Side-chain replacements in a minibinder against a DUF4149 domain-containing protein

The target is a DUF4149 domain-containing protein from the Bacteroidota/Chlorobiota group.

Target sequence: MKSLRMRYFFLPLFLLSLYVVWAQSDTFSQDFKKFRFQYKKNNRVGMWILGSWAVGNMLASGAVLAFAKPQDESKYFYQMNIMWNTVNLGLAGLGLYQNYQSDEMLTWQSVLAEHHQMQKILLFNAGLDVGYIMTGFFLKEKAKTAQKLPERLRGWGKSLILQGAFLLAFDVGLTIAHSKNGSKMQKFLEKVQITSTENGIGLIYFLH

Starting binder sequence: MDREAAERLVALLLAFPYPFLPGDDPDDDGDDDDDDDDAFMLFLLYLNARQQLMIVNNSNRRRRRRRRR

Predicted complex (target, then binder):
Amino acid sequence: MKSLRMRYFFLPLFLLSLYVVWAQSDTFSQDFKKFRFQYKKNNRVGMWILGSWAVGNMLASGAVLAFAKPQDESKYFYQMNIMWNTVNLGLAGLGLYQNYQSDEMLTWQSVLAEHHQMQKILLFNAGLDVGYIMTGFFLKEKAKTAQKLPERLRGWGKSLILQGAFLLAFDVGLTIAHSKNGSKMQKFLEKVQITSTENGIGLIYFLH
Amino acid sequence: MDREAAERLVALLLAFPYPFLPGDDPDDDGDDDDDDDDAFMLFLLYLNARQQLMIVNNSNRRRRRRRRR
């Protein structure tokens, strides 16, 4: 009789613990997928914006060059816009193609690393964008004393300012979008840390 | 796409506009100091390509961790 009663007490507790672990595992998987989906969505939207800017610039500049046939400064401005945005278009297309590829199974460590690395990349790129804008102003100033092709320096300078300003806004905007997603991730990780501590699992190490 | 293929793509993208630059500069005599300006502008285009490639590579990084050595 005692062994049967003990089985009746332990079996419900064992089944309850399995249900709690299963429920926590399902919630964790949904939050993980939600974070990853938003991360990929932010990148996809960014690549669409970059590509749209590139196409718009190339079409507008190409039409002006073909039909208005501008001379001097304007010619160099529109030519540089096309060259700059050929690069942007190619890489935006690559980014979109890769973004639509199916995801492999990823760990939380790799997802966190990607997120932090993306923020570092975007901040570094924003610094370079300021550099492009400053170089554009420098070229315009250099053109005032240039003996050869001052109109080229002015046109290139204006293009660098325009393209640099867009890239700066793009990099800052994408940084903000990823920061909003990162705040959701931080709240999720705090929840996971509390759950792991209650279960005696060392998930705290994932936060380090 | 691995980093070697991505580097080759960047090189191809930078090579595409180069033939058009010499043909659109009618007063270039080839020995002017403007060769330094051309090289500097190509360097800036290269930096822009590297910037966007860094974003693209980080947005979908998974295959290289499973490649055999």

All structures here are computed rather than measured, so every effect on binding is a prediction.

The first round makes the replacement Arg62Asp in the binder's third helix, where the arginine rests against the target's Asp103 and Glu104. Predicted affinity is essentially unchanged, and the starting design is retained. The aspartate sits near the like-charged target residue Glu114, yet the reversal is tolerated, suggesting that this position contributes little.

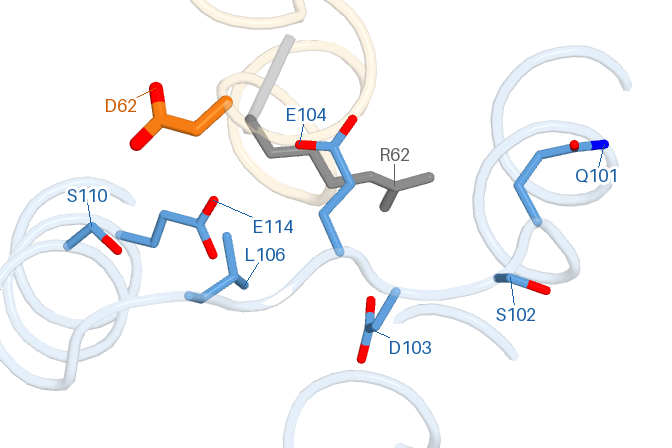
Arg62Asp, with the old side chain in gray, the new one in orange and target residues, including Asp103, Glu104 and Glu114, in blue. These views use one predicted model apiece and draw its polar contacts as dashes; the text follows the consensus of the predictions, so the two can differ.

Ser59Ala alters the end of the second helix, where the serine lies against the target's Asn43. Predicted affinity rises, making this the best design so far. Alanine keeps that contact, and the binder's Asn60 gains a hydrogen bond to the backbone of target Asn99, although binder Met41 loses touch with target Leu160. The hydroxyl appears dispensable, and alanine's preference for helices may help.

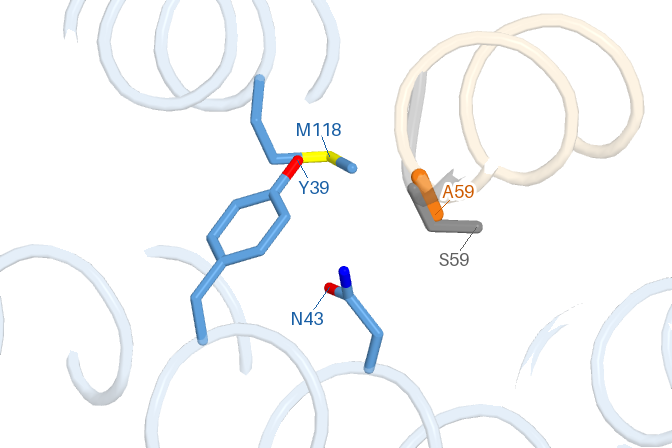
Ser59Ala beside target residues Tyr39, Asn43 and Met118.

Asp2Leu changes a first-helix residue with no lasting target contact. It is predicted to weaken binding and is discarded. The variant cannot be placed reliably on the target, and the contacts offer no explanation.

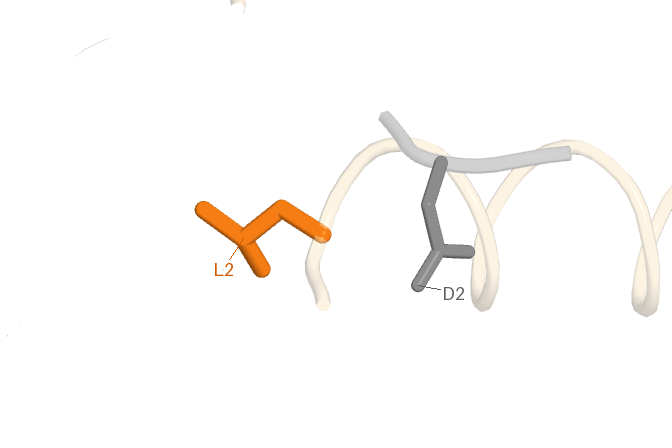
Asp2Leu laid onto the earlier design's pose, with no target residue close enough to draw.

In the second helix, Leu44Phe replaces a side chain that meets the target's Tyr132 and Leu160. The replacement is predicted to destabilize the complex, so leucine stays. No dependable binding arrangement emerges, perhaps because a rigid ring fits this site less readily than leucine.

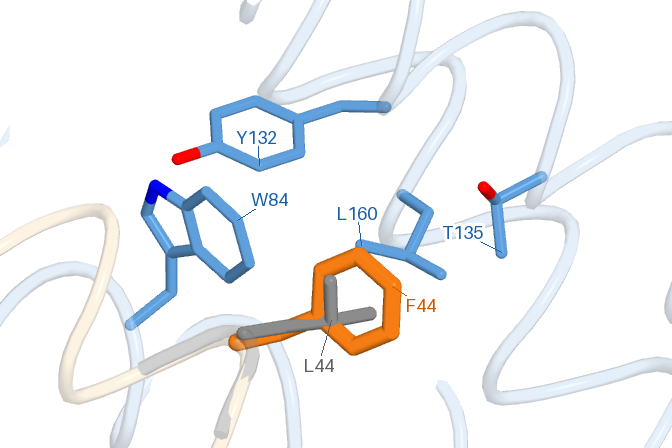
Leu44Phe among target residues Trp84, Tyr132, Thr135 and Leu160.

The next round combines Asp24Pro, Ala49Arg and Arg62Tyr. In the best design so far, neither loop residue Asp24 nor Arg62 holds a steady contact, while Ala49 in the second helix grazes the target's Val87 and Leu91. Predicted affinity falls, and the set is dropped. The binder's placement becomes uncertain. A large charged residue facing that hydrophobic patch is a plausible cause, but its effect is not isolated.

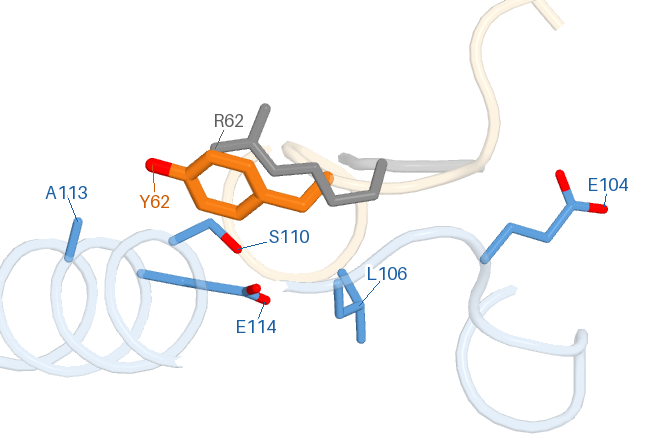
Arg62Tyr near target residues Glu104, Leu106 and Glu114.

Gln51Ser, Asn58Ile and Arg64Tyr follow. In the second helix, Gln51 hydrogen bonds to the target's Asp129 and Tyr132, and Asn58 to its Tyr39 and Glu114 backbone; Arg64 in the third helix has no regular partner. Together the replacements are predicted to diminish binding, and none is kept. With no reliable model of the complex, one can only suspect that serine is too short to maintain the glutamine's bonds.

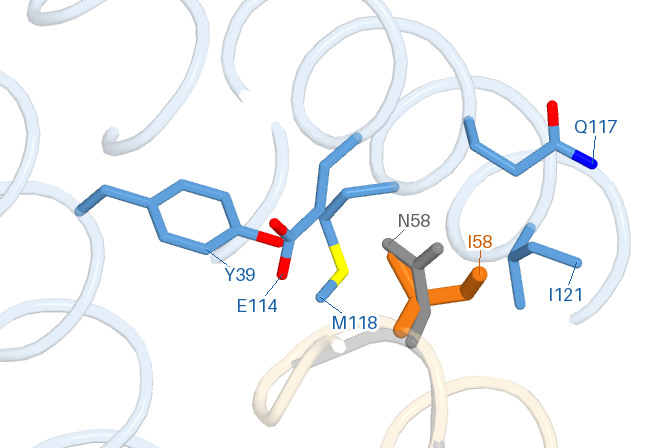
Asn58Ile with target residues Tyr39, Glu114, Gln117, Met118 and Ile121.

Another round brings Asn58Ala, Arg61Pro and Arg62Gly. Besides its hydrogen bonds, Asn58 touches the target's Gln117, Met118 and Ile121; Arg61 only brushes target Glu114, and Arg62 is unengaged. The combination is predicted to strengthen binding and is carried forward. Ala58 sits against target Met118 and bonds to Tyr39 through its own backbone, Pro61 rests on target Glu114, and Gly62 remains free. Binder Gln51 gains a bond to the backbone of target Asn125, while Asn60 loses its bond to target Asn99. Compact residues may suit this junction between helices, though no single replacement can be credited.

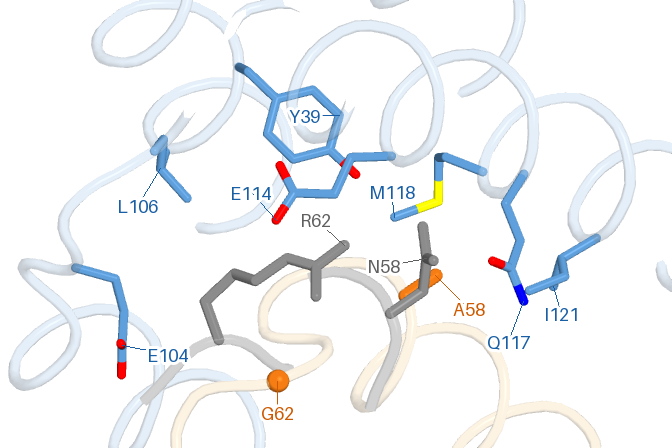
Asn58Ala and Arg62Gly with target residues including Tyr39, Glu114 and Met118.

Phe20Tyr adds a hydroxyl to a first-helix ring that touches the target's Met83. Predicted affinity holds about level, and phenylalanine remains. Tyrosine makes the same contact, its hydroxyl apparently adding nothing useful.

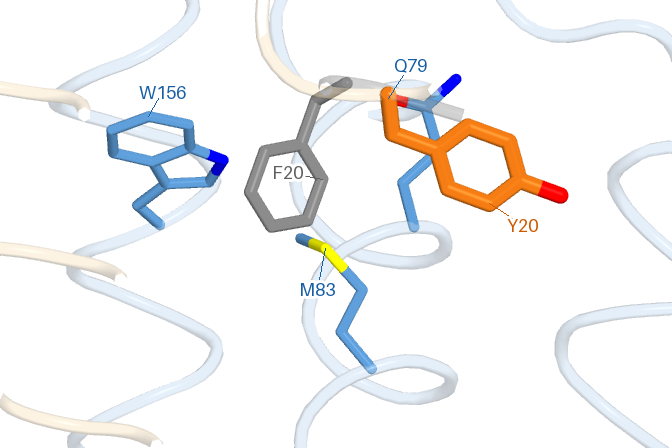
Phe20Tyr beside target residues Gln79, Met83 and Trp156.

Tyr18Arg in the first helix comes with Leu47Arg and Leu53Phe in the second. Tyr18 has no stable contact, whereas Leu47 lies against target Tyr132 and Leu53 against target Leu91. The trio is predicted to weaken binding and is set aside. Arg18 finds no partner, Arg47 still meets Tyr132, and Phe53 reaches target Leu94 as well as Leu91. These contacts do not explain the decline, although an unpaired charge at binder position 47 could be costly.

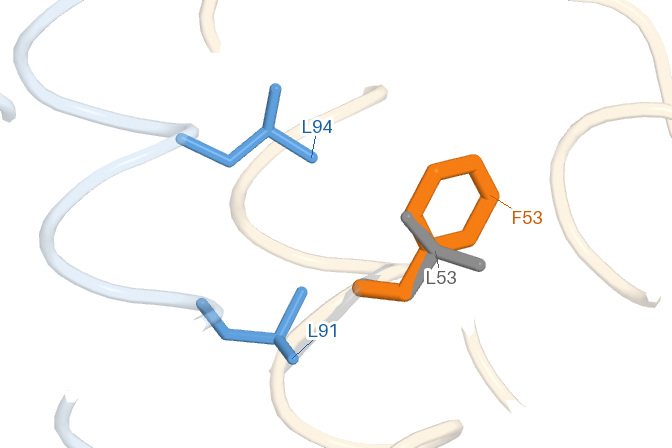
Leu53Phe with target residues Leu91 and Leu94.

Val56Phe, Ala59Ser and Asn60Tyr cluster where the second helix gives way to a loop. The valine contacts the target's Leu91, Leu94 and Gly95, the alanine its Asn43, and the asparagine its Gln98. Predicted affinity falls sharply, and all three are rejected. The binder has no well-defined position on the target. Two new aromatic rings may crowd the site, and restoring serine undoes an earlier gain.

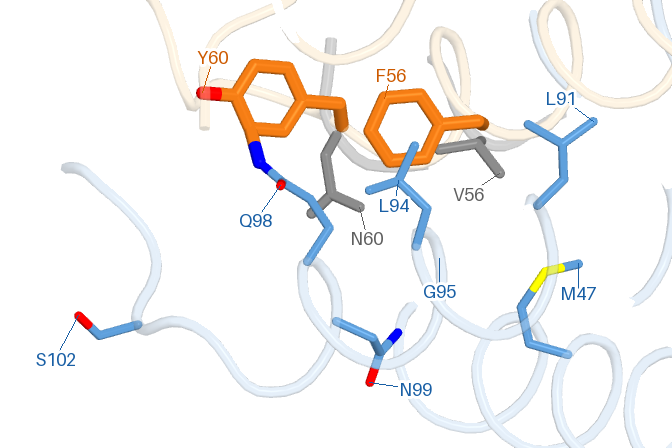
Val56Phe and Asn60Tyr near target residues Leu91, Leu94, Gly95 and Gln98.

Next come Leu44Lys, Gln51His and Arg63Lys. Leu44 adjoins target Tyr132 and Leu160, Gln51 bonds with target Asn125, Asp129 and Tyr132, and Arg63 in the third helix touches target Glu104. This set is predicted to destabilize the complex severely and goes no further. The new contacts cannot be assigned with confidence, but a charge in a hydrophobic site and disrupted glutamine hydrogen bonds are both likely liabilities.

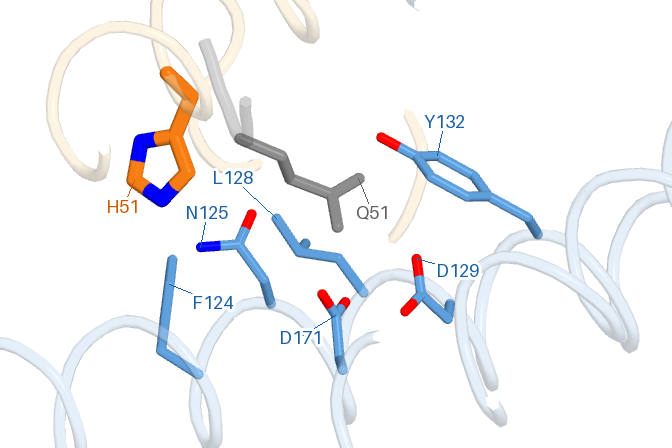
Gln51His among target residues including Asn125, Asp129 and Tyr132.

Met54Glu, Ile55Asn and Arg63Gln are then tried together. In the second helix, Met54 lies against the target's Ile121 and Phe124, and Ile55 against its Met118 and Leu122; Arg63 again meets target Glu104. The round is predicted to diminish binding, leaving the best design so far in place. Glu54 retains only Ile121, Asn55 and Gln63 make merely glancing contacts, and the binder's Asn48 and Gln51 lose bonds to the target backbone. Polar side chains probably match this hydrophobic stretch poorly.

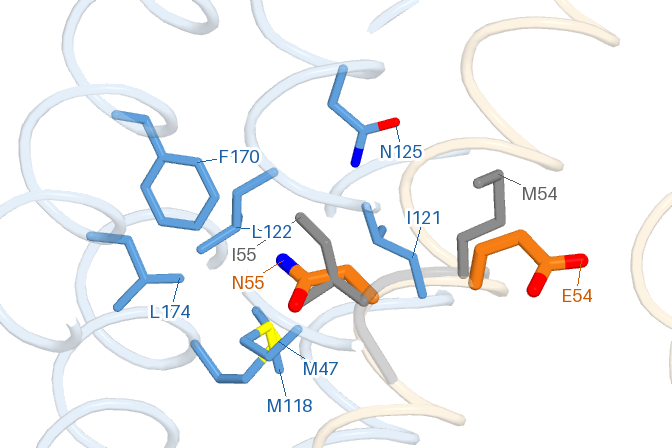
Ile55Asn and Met54Glu with target residues including Met118, Ile121 and Leu122.

Ala6Gly, Asp28Tyr and Asp37Glu span the first helix, the following loop and the second helix. Ala6 skims target Leu94, Asp28 has no consistent partner, and Asp37 forms salt bridges with target Lys142 and Arg152. Predicted affinity rises, and all three are adopted. Gly6 still skims Leu94, Tyr28 stays free, and Glu37 lies along Arg152, keeping that salt bridge alone. The binder's Leu9 gains contact with target Gly90 and Leu91, and its Leu13 with target Thr86, while its Met1 leaves Leu94. The benefit may come from a reseated first helix, glutamate's longer reach, or both.

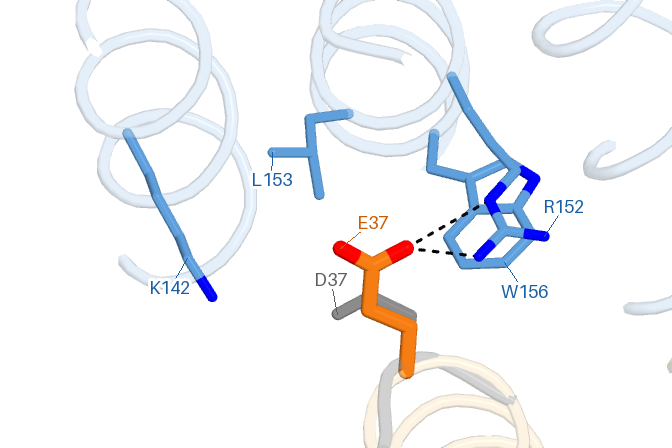
Asp37Glu with target residues Lys142, Arg152, Leu153 and Trp156.

The loop replacements Asp24Glu and Asp25Thr accompany Asn48Leu in the second helix. Asp24 is unengaged, Asp25 hydrogen bonds to target Tyr76, and Asn48 to target Asn88 and the Trp84 backbone. There is little change in predicted affinity, and the set is not retained. Neither new loop residue holds a contact, while Leu48 nestles against the target's Trp84, Val87 and Asn88. This packing, with new bonds from binder Gln51 and Gln52 to target Asp171 and Asn88 respectively, may offset the lost interactions.

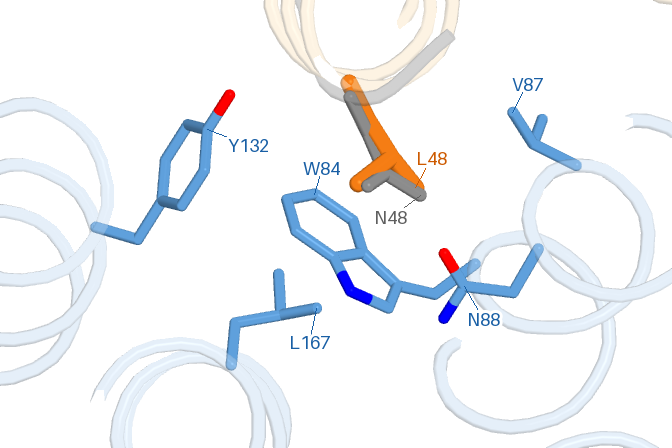
Asn48Leu among target residues Trp84, Val87, Asn88 and Tyr132.

Leu21Gly, Leu44Pro and Pro61Leu alter one residue in each helix. Leu21 lightly touches target Met83, Leu44 meets target Tyr132 and Leu160, and Pro61 rests on target Glu114. The replacements are predicted to weaken binding greatly and are abandoned. No trustworthy bound structure results. Proline within the main binding helix probably distorts it, although the other changes may contribute.

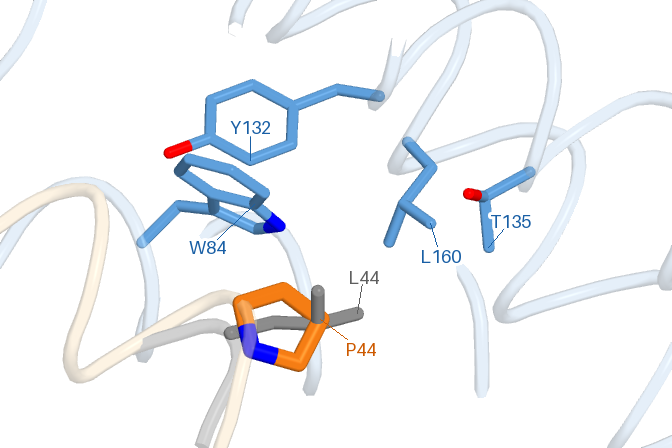
Leu44Pro with target residues Trp84, Tyr132, Thr135 and Leu160.

Pro17Leu replaces a first-helix residue that at this stage lacks a persistent contact. It is predicted to boost binding and joins the best design so far. Leu17 reaches the target's Met83 and Thr86, though binder Phe20 loses contact with target Ile82. Added nonpolar packing and a more regular helix are both reasonable explanations.

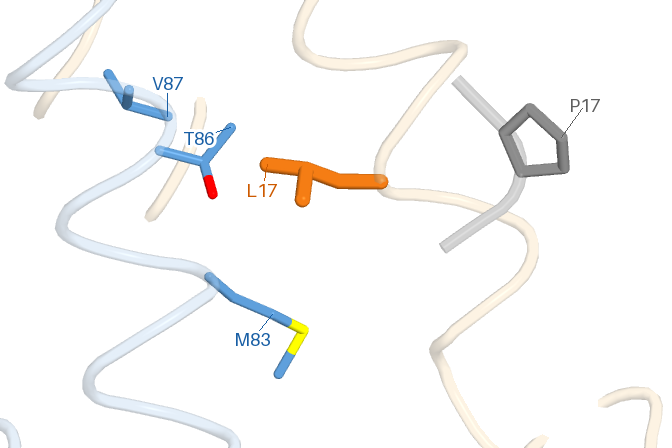
Pro17Leu, with the old binder laid onto the new pose, beside target residues Met83, Thr86 and Val87.

Asp34Val, Asp38Asn and Leu45Phe all lie in the second helix. Both aspartates form salt bridges with target Arg152, Asp34 also pairs with target Lys148, and Leu45 contacts target Met83 and Trp84. The combination is predicted to stabilize the complex and is kept. Val34 now touches target Leu149, Asn38 hydrogen bonds to Arg152, and Phe45 adds target Met80 to the leucine's contacts. Binder Leu44 also reaches Trp84, while Asn48 and Gln51 lose bonds to the target backbone. Broader hydrophobic packing seems to outweigh the lost polar interactions, but the individual contributions are unresolved.

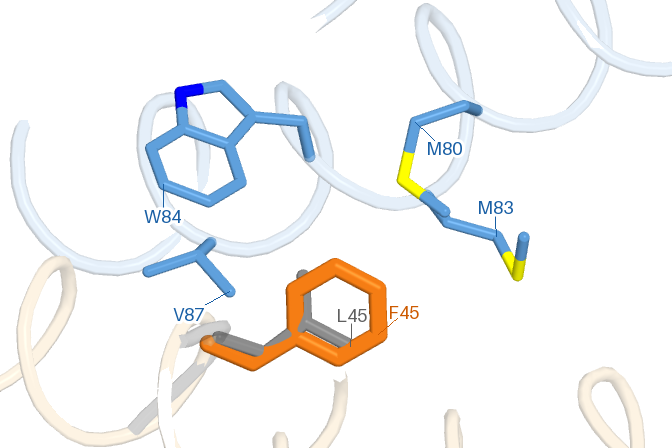
Leu45Phe among target residues Met80, Met83, Trp84 and Val87.

Val56Ile enlarges a second-helix side chain now lying against the target's Leu94 and Gly95. Predicted affinity scarcely moves, so valine stays. Isoleucine also reaches target Leu91, suggesting room for an extra carbon but little reward for it.

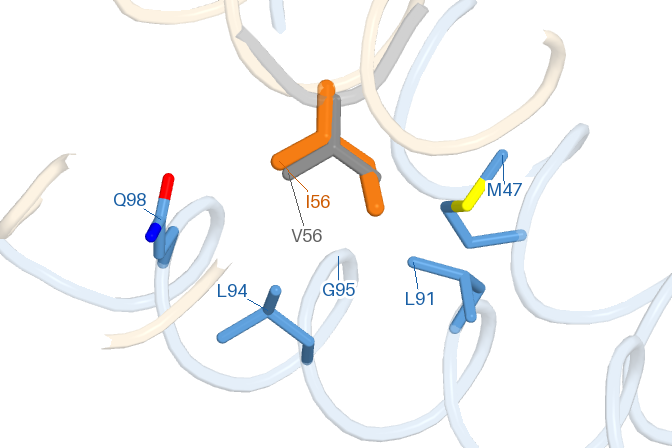
Val56Ile near target residues Leu91, Leu94 and Gly95.

The best design overall carries Ala6Gly, Pro17Leu, Asp28Tyr, Asp34Val, Asp37Glu, Asp38Asn, Leu45Phe, Asn58Ala, Ser59Ala, Arg61Pro and Arg62Gly. Its predicted affinity is far above that of the starting design, and its interface is modeled with confidence.

Final binder sequence: MDREAGERLVALLLAFLYPFLPGDDPDYDGDDDVDDENAFMLFLFYLNARQQLMIVNAANPGRRRRRRR

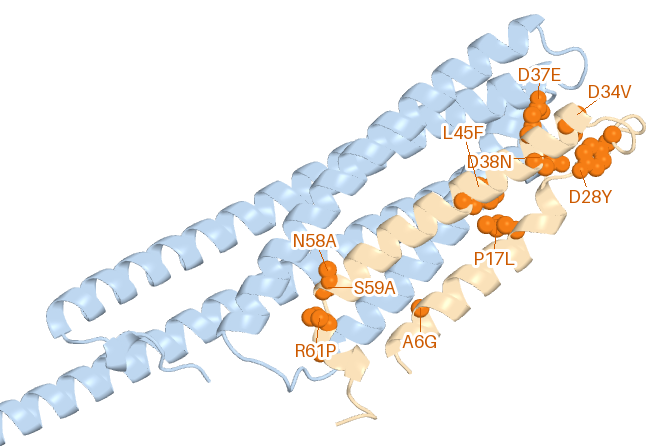
The whole final complex, with the target in pale blue, the binder in pale orange and side chains that differ from the start as orange spheres.

The predictions favor a binder whose long second helix presents a mostly hydrophobic face. Leu44 fits between target Trp84, Tyr132 and Leu160, and Phe45 covers target Met80, Met83 and Trp84. Met54 and Ile55 meet the patch around target Ile121, and valine or isoleucine suits binder position 56. The first helix adds nonpolar support, notably Leu17 against target Met83 and Thr86.

Among polar residues, the favored design keeps Gln51 bonded to target Asp129 and Tyr132, and places Glu37 and Asn38 at target Arg152, with Glu37 also bridging to target Lys142. Compact residues are preferred at binder positions 58, 59 and 61, although only Ala59 is tested alone. The predictions argue against phenylalanine at position 44 and, less directly because the replacements come in groups, against lysine or proline there, serine or histidine at 51, arginine at 47 or 49, polar residues at 54 and 55, and aromatic rings at 56 and 60.